The target is an antibiotic biosynthesis monooxygenase from cyanobacteria (Cyanophyceae). The site is a mostly helical stretch of its surface, which an 84-residue minibinder covers with a four-stranded sheet.

Target sequence: MPEKLTLIGRLQAKPGKENALRNALIKLVPLSRAEAGCINYDLHEVLDTPGLFLLYENWTDRAALDLHFSLPHSQEFASITLDLLAEPLQVIAMRKITPPVSLNH

Starting binder: EPLTFRYRSPDFFVFAWLSADGSALYLVVRRGDRPYRIRFRKLKDPAIAREAKAIIEELGAAGDDEERLEALAERLREVMERAR

In silico complex, binder last:
Amino acid sequence: MPEKLTLIGRLQAKPGKENALRNALIKLVPLSRAEAGCINYDLHEVLDTPGLFLLYENWTDRAALDLHFSLPHSQEFASITLDLLAEPLQVIAMRKITPPVSLNH
Amino acid sequence: EPLTFRYRSPDFFVFAWLSADGSALYLVVRRGDRPYRIRFRKLKDPAIAREAKAIIEELGAAGDDEERLEALAERLREVMERAR
């Protein structure tokens, strides 16, 4: 059975590139959300760390995520990260281990 | 047209993309559940671009030989490091 994947993407902007990274990520969000395998794709800025952003993502299975990283919008985003990121993109893959929310509410 | 290669299995994924003019190279590699390794490089040196192209063509010829695919992806990564 394909297994749903949860990801945290961590992106730290170079000093002076915080707004450029924010804008590039904002553009990436709707493109990623349009993918059939994307369950959610949510961009967060970390409140006490300027230029640090976290993406919270859920994907239907590993194949969906492999495809995501091969698509033109992911490639276009990667093309600008050399100029924008202070350190390499960090991706943390994980699996939910708590049960789903009950529908009885 | 850009030169592309994609291969996926439960345990391995590689995507390589070289722009039509050879000036840019994008590489994504995944092994098992390890984090994706994503690299993009501008290629100023035509010799490096020709080397990258040859490796991507070898990827296309490797079929489903994952040991060979992984070795070729590592060679491509090394080419990208020289282009930094």
């Amino acid at each position: 059975m394909p297994e749903k994947l949860t990801l945290i993407g961590r992106l730290q902007a170079k000093p002076g590139k915080e707004n450029a990274l924010r804008n590039a990520l904002i553009k990436l969000v709707p493109l990623s959300r349009a993918e059939a395998g994307c369950i959610n794709y949510d961009l967060h800025e970390v409140l006490d760390t300027p230029g640090l952003f976290l993406l919270y993502e859920n994907w239907t299975d590993r194949a969906a995520l492999d495809l995501h990283f091969s698509l033109p919008h992911s490639q276009e985003f990667a093309s600008i990260t050399l100029d924008l990121l202070a350190e390499p993109l960090q991706v943390i893959a994980m699996r939910k281990i708590t049960p789903p929310v009950s529908l009885n509410h | 047209e850009p030169l592309t290669f994609r291969y996926r299995s439960p345990d391995f994924f590689v995507f390589a993309w070289l722009s039509a003019d050879g000036s840019a190279l994008y590489l994504v590699v995944r092994r098992g559940d390890r984090p994706y390794r994503i690299r993009f490089r501008k290629l100023k040196d035509p010799a490096i671009a020709r080397e990258a192209k040859a490796i991507i063509e070898e990827l296309g010829a490797a079929g489903d030989d994952e040991e060979r695919l992984e070795a070729l992806a590592e060679r491509l990564r090394e080419v990208m490091e020289r282009a930094r």

On the target, Arg62 and Asp66 form a charged end of the site, Phe69 and Ser70 sit in the middle, and Gln75, Ala78, Ser79 and Leu82 make up the other end. All structures and outcomes here are computed predictions, untested by experiment. Each round mutates the best design so far, called the parent.

## Round 1: R6M, G32A, I38A

The binder's Arg6 (strand 1) hydrogen bonds to target Ser70, its loop residue Gly32 grazes target Arg62, and its Ile38 (strand 4) rests against target Phe69. If you make these three mutations, predicted binding goes down sharply. Met6 loses the hydrogen bond, Ala32 still just brushes Arg62, and Ala38 hardly reaches Phe69. Binder Tyr36 also loses its hydrogen bond to Arg62. Both polar and hydrophobic losses could contribute.

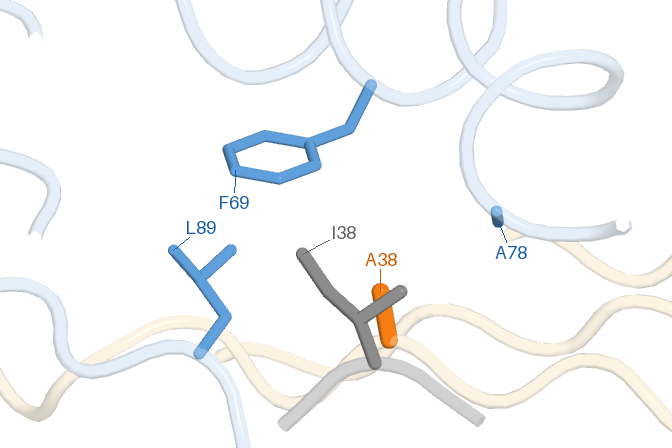
I38A, with the old side chain gray, the new one orange, and target Phe69, Ala78 and Leu89 blue. Here and below, any dashes link polar atoms that lie close in one sampled model; some don't hold up in repeat predictions, and the text doesn't count them.

## Round 2: R8Q, F15L, D33A

Binder Arg8 (strand 1) touches target Ala63 and forms a salt bridge with Asp66. Binder Phe15 (strand 2) covers target Ser70, while the binder's loop residue Asp33 pairs with target Arg62. For this set, the model expects binding to fall. Gln8 hydrogen bonds to Asp66 and Leu15 still covers Ser70, but both salt bridges go, as does binder Tyr36's bond to Arg62. Poorer charge pairing is a plausible cause.

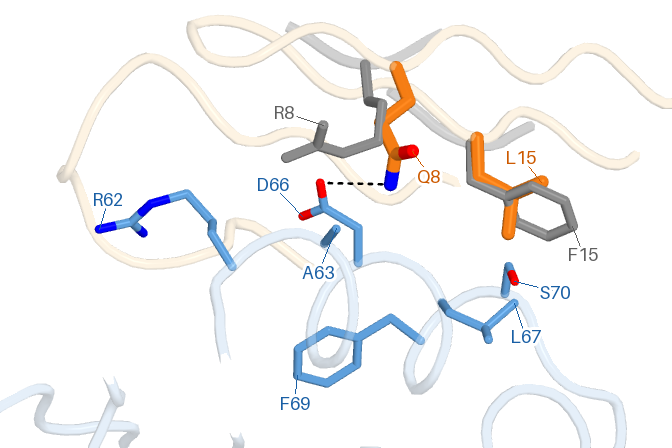
R8Q and F15L near target Ala63, Asp66 and Ser70.

## Round 3: R30N, Y36F, K42N

Binder Arg30 (strand 3) lies against target Arg62 and pairs with Asp66. Tyr36, in a binder loop, hydrogen bonds to both and nestles against target Leu65, Asp66 and Phe69. Binder Lys42 (strand 4) has no steady partner. Against the parent, the prediction is much weaker. The model cannot place the binder reliably, perhaps because two side chains serving the charged end change at once.

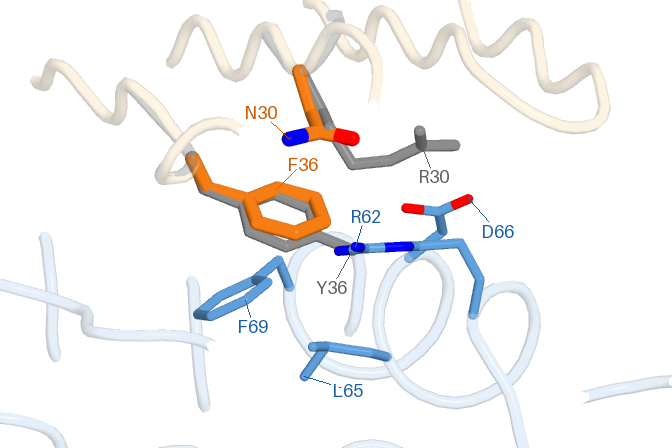
Y36F and R30N overlaid on the parent's pose, with target Arg62, Asp66 and Phe69.

## Round 4: Y36V

This changes only binder Tyr36, which spans target Arg62, Leu65, Asp66 and Phe69. If you make Y36V, modelled binding drops a long way, and no dependable pose remains. Valine has neither the ring's reach nor its hydroxyl, suggesting that tyrosine's mix of packing and hydrogen bonding anchors this loop.

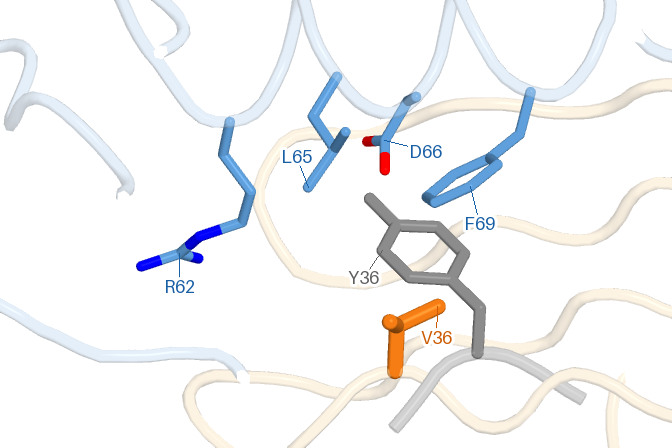
Y36V with target Arg62, Leu65, Asp66 and Phe69.

## Round 5: P35A, F40R, R41K

The binder's loop residue Pro35 grazes target Val91. On strand 4, its Phe40 lies over target Ala78 and Ser79, and its Arg41 touches target Leu82. The model expects binding to fall steeply. The binder's placement becomes uncertain. Putting a charge against the small, nonpolar Ala78 may be costly, though that change is not isolated.

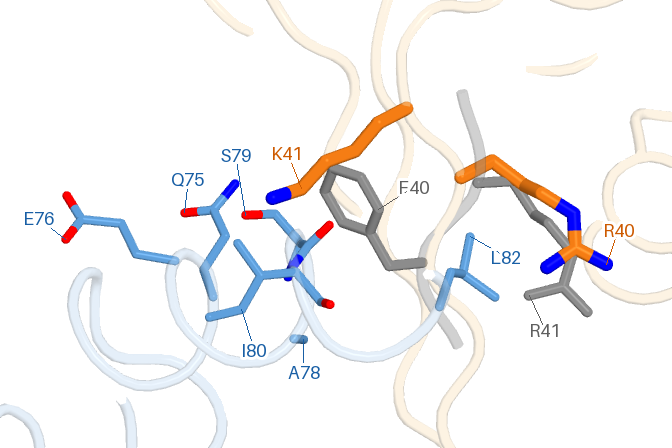
F40R and R41K overlaid on the parent's pose, with target Ala78, Ser79 and Leu82.

## Round 6: R8F, Y36L, I38S

Binder Arg8 and Tyr36 both engage target Asp66, while binder Tyr36 and Ile38 share target Phe69. Compared with the parent, this variant is predicted to be far weaker. No trustworthy pose emerges, probably because Asp66 loses polar partners while Phe69 loses hydrophobic cover.

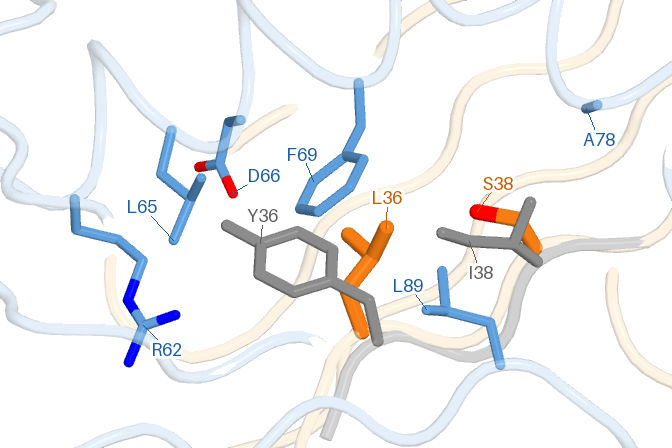
Y36L and I38S overlaid on the parent's pose, with target Asp66 and Phe69.

## Round 7: R8K

Binder Arg8, which touches target Ala63 and pairs with Asp66, becomes another cation. If you make R8K, predicted binding goes down heavily, and the model no longer settles on a pose. Charge alone seems insufficient, especially since the round 2 variant with neutral glutamine suffers less. Side-chain shape and hydrogen bond geometry may matter more.

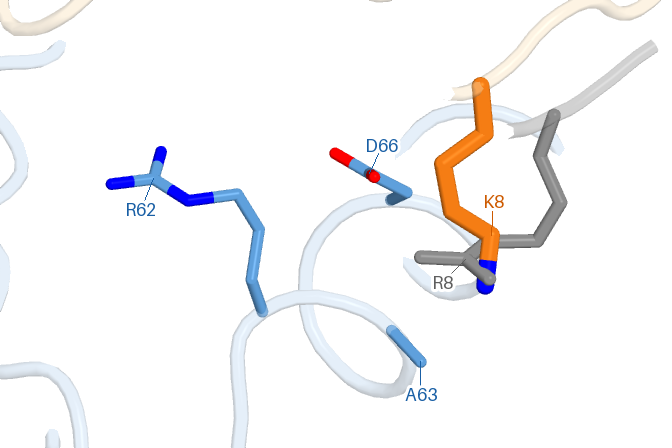
R8K with target Arg62, Ala63 and Asp66.

## Round 8: F13R, F15H, G32E

On binder strand 2, Phe13 and Phe15 lie against target Asp66 and Ser70 respectively, and binder Gly32 skims target Arg62. For these mutations, the model expects a large fall in binding. The new charges look complementary on paper, but there is no reliable pose in which to check them. Making the sheet's aromatic face more polar may outweigh any attraction.

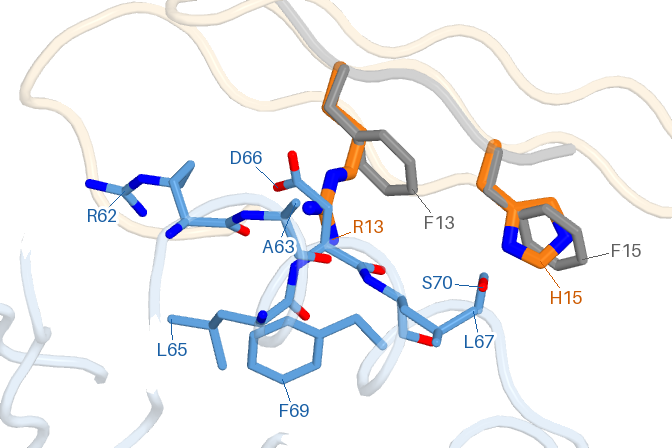
F13R and F15H overlaid on the parent's pose, with target Asp66 and Ser70.

## Round 9: F13L, W17F, F40L

Binder Phe13 meets target Asp66, binder Trp17 (strand 2) meets target Gln75, and binder Phe40 covers target Ala78 and Ser79. Versus the parent, predicted binding is weaker. Leu13 and Phe17 keep their partners, while Leu40 trades Ser79 for target Leu82. Elsewhere, binder Arg6 gains contact with target Ser70, binder Arg8 shifts from target Ala63 to Leu67, and binder Tyr36 loses its bond to target Arg62. The smaller side chains may let the sheet settle differently.

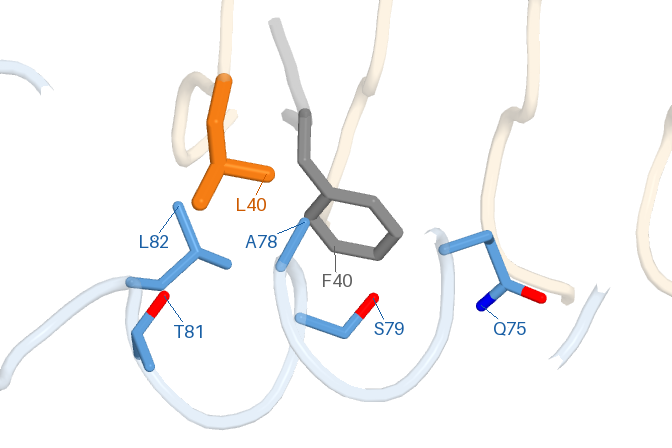
F40L with target Ala78, Ser79 and Leu82.

## Round 10: F13P, Y26T, F40R

Binder Tyr26 (strand 3) hydrogen bonds to the backbone of target Phe69 and leans on Gln75 and Ala78. Binder Phe13 touches target Asp66, and binder Phe40 covers target Ala78 and Ser79. Make these mutations and computed binding drops sharply, leaving no credible pose. Proline could disrupt strand 2, and three aromatic rings disappear together.

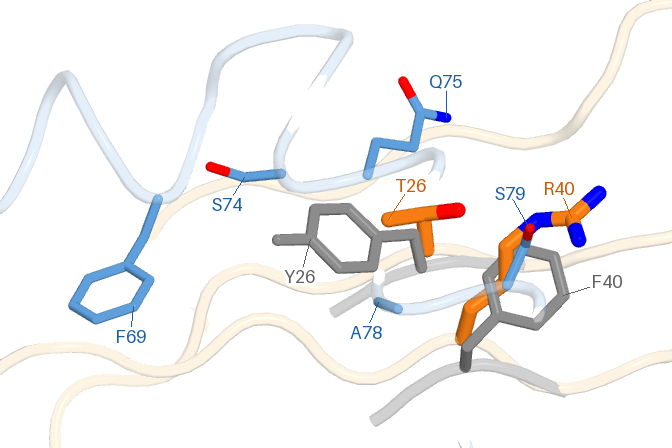
F40R and Y26T overlaid on the parent's pose, with target Phe69, Gln75 and Ala78.

## Round 11: R30A

Binder Arg30 pairs with target Asp66 but also sits close to the like-charged target Arg62. For R30A, the model expects binding to fall greatly. Ala30 scarcely reaches Arg62, and binder Asp33 loses its salt bridge to that residue, although binder Gly32 gains a backbone hydrogen bond to it. Arg30 seems to support a charge network worth more than the repulsion it brings.

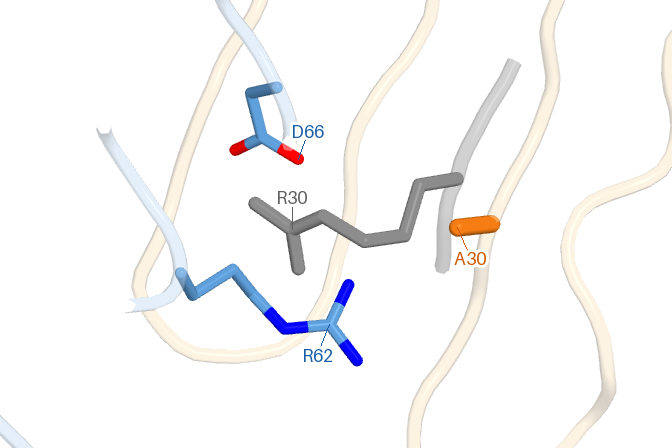
R30A with target Arg62 and Asp66.

## Round 12: Y26Q

Binder Tyr26 reaches the backbone of target Phe69 and lies along Gln75 and Ala78. Y26Q versus the parent comes out weaker in the model. Gln26 keeps only the Gln75 contact, so the rigid ring probably both fills space and positions the hydroxyl for its hydrogen bond.

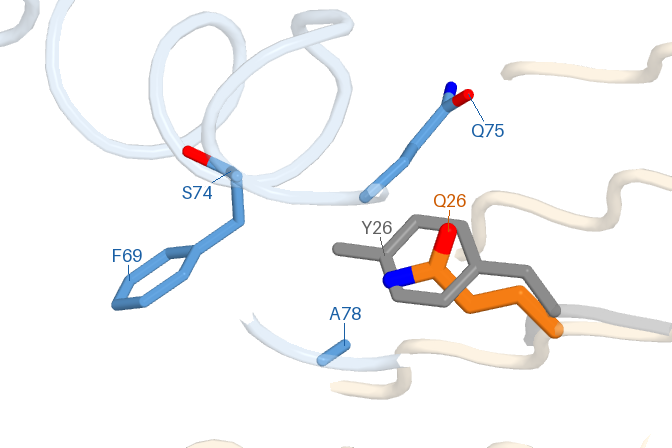
Y26Q with target Phe69, Gln75 and Ala78.

## Round 13: I38A

Binder Ile38, which rests on target Phe69, is now shortened on its own. If you make I38A, predicted binding goes far down. Ala38 has no steady contact, and binder Tyr36 again loses its bond to target Arg62. Isoleucine's bulk likely covers Phe69 and steadies the neighbouring loop, and its removal could be enough to explain round 1.

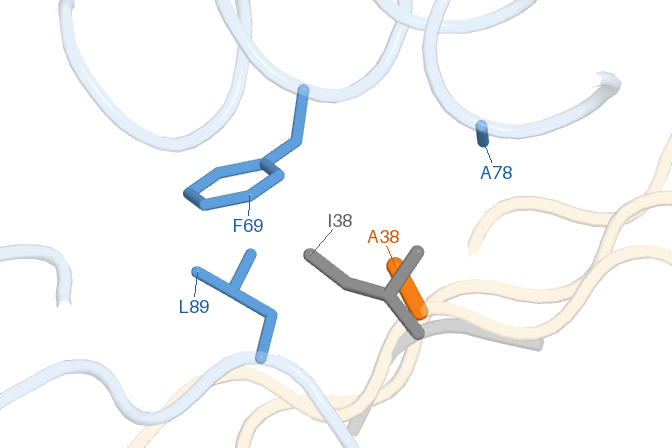
I38A with target Phe69, Ala78 and Leu89.

## Round 14: W17F, Y36M, I38L

Binder Trp17 contacts target Gln75, and binder Tyr36 and Ile38 meet target Phe69, with the tyrosine also bonding to the charged end. The model expects binding to fall a long way, and it finds no convincing placement. All three replacements are hydrophobic, which suggests that shape or the tyrosine's hydrogen bonds matter too.

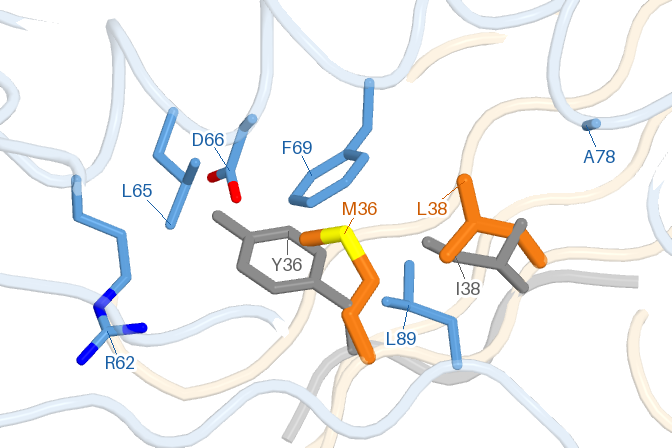
Y36M and I38L with target Arg62, Asp66 and Phe69.

## Round 15: R6H, F13R, V28F

The binder's Arg6, Phe13 and Val28 (strand 3) contact target Ser70, Asp66 and Phe69 respectively. Relative to the parent, the prediction is much weaker. Phe28 might crowd Phe69, but with three changes and an unresolved pose, that is only a guess.

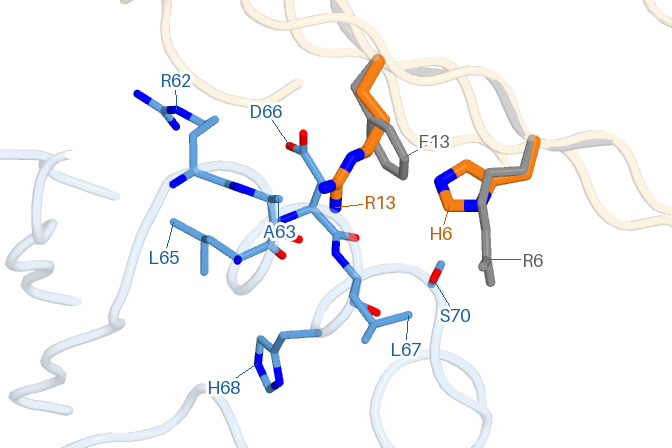
F13R and R6H overlaid on the parent's pose, with target Asp66 and Ser70.

## Round 16: F13I, Y36W, R41K

Binder Phe13 and Tyr36 both lie against target Asp66, and binder Arg41 touches target Leu82. If you make this set, expected binding goes down steeply, with no secure pose. Tryptophan is aromatic, but it is bulkier than tyrosine and lacks the hydroxyl, so it may fit poorly. The other mutations could share the blame.

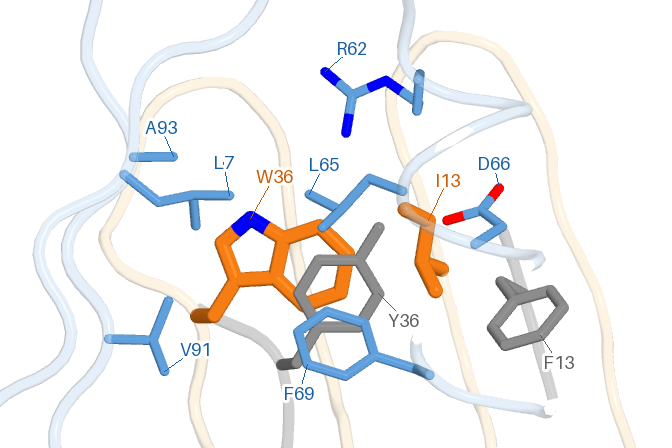
Y36W and F13I with target Arg62, Leu65, Asp66 and Phe69.

## Round 17: F40Y

Binder Phe40, over target Ala78 and Ser79, gains a hydroxyl. For F40Y, the model expects binding to rise, and this variant becomes the parent. Tyr40 touches the same residues with no new hydrogen bond, so the contacts don't explain the gain. A ring with a polar tip may simply suit this partly polar patch.

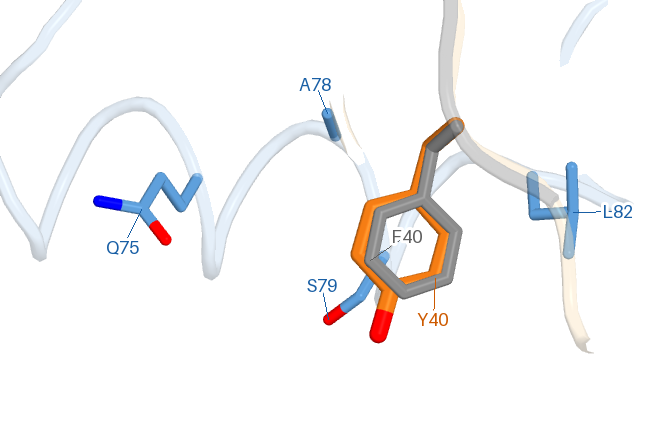
F40Y with target Gln75, Ala78, Ser79 and Leu82.

## Round 18: L59M

Leu59, in the binder's first helix, makes no steady contact with the target. Against the F40Y parent, predicted binding is about equivalent. Met59 also finds no target partner, as you might expect of a mild swap outside the interface. The parent keeps Leu59.

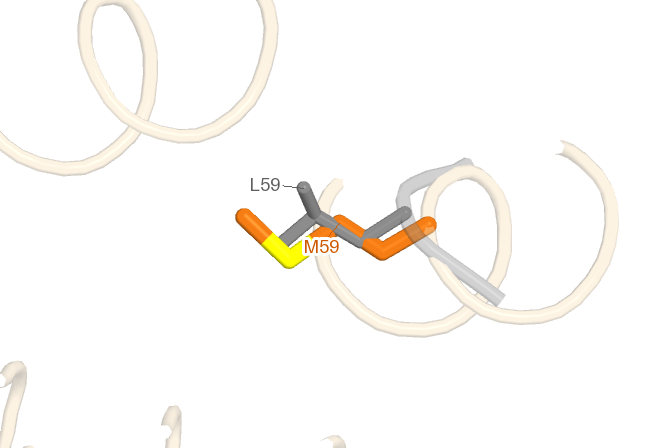
L59M, with no target residue close enough to draw.

## Round 19: R39V, A54R, R77L

The binder's Arg39 (strand 4), Ala54 (helix 1) and Arg77 (helix 2) all lack steady target contacts. If you make these mutations, predicted binding goes up, and all three are kept. The new side chains don't engage the target either, but binder Tyr40 now also reaches target Leu82. The effect is presumably indirect. Valine favors strands and might steady strand 4, but no single mutation can be credited.

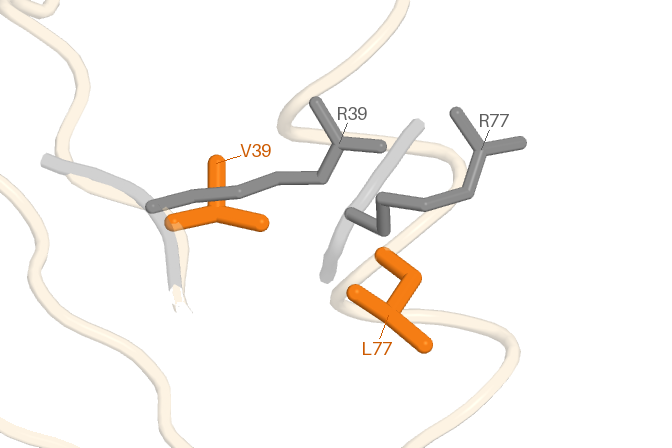
R39V and R77L, with no target residue close enough to draw.

## What the predictions favor

The best design carries R39V, F40Y, A54R and R77L. It is predicted to bind far better than the start, and the model is confident in its interface.

Final binder: EPLTFRYRSPDFFVFAWLSADGSALYLVVRRGDRPYRIVYRKLKDPAIAREAKRIIEELGAAGDDEERLEALAERLLEVMERAR

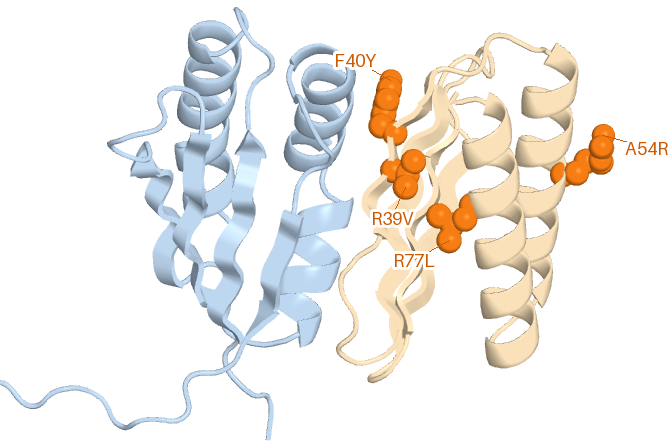
The final complex, with the target pale blue, the binder pale orange and side chains that differ from the start as orange spheres.

At the target's Arg62 and Asp66, the predictions favor a binder network of Arg8, Arg30, Asp33 and Tyr36. Single mutations at 8, 30 and 36 each cost heavily, although in the final model Arg8 lies against Asp66 without a salt bridge. Around target Phe69, they favor hydrophobic bulk from binder Ile38 and a hydrogen bond from binder Tyr26 to the target backbone. Over target Ala78, Ser79 and Leu82, tyrosine is the best residue tried at binder position 40.

The binder's Arg6, Phe13, Phe15, Trp17 and Val28 complete the face, and its Lys42 ends up against target Leu82. These are changed only in combinations, so their individual importance is less certain.

The predictions argue against shrinking the interface side chains, replacing aromatic rings with charges, or assuming that lysine can stand in for arginine. They favor keeping the central contacts intact while exploring small additions at the end of the site and positions that don't touch the target.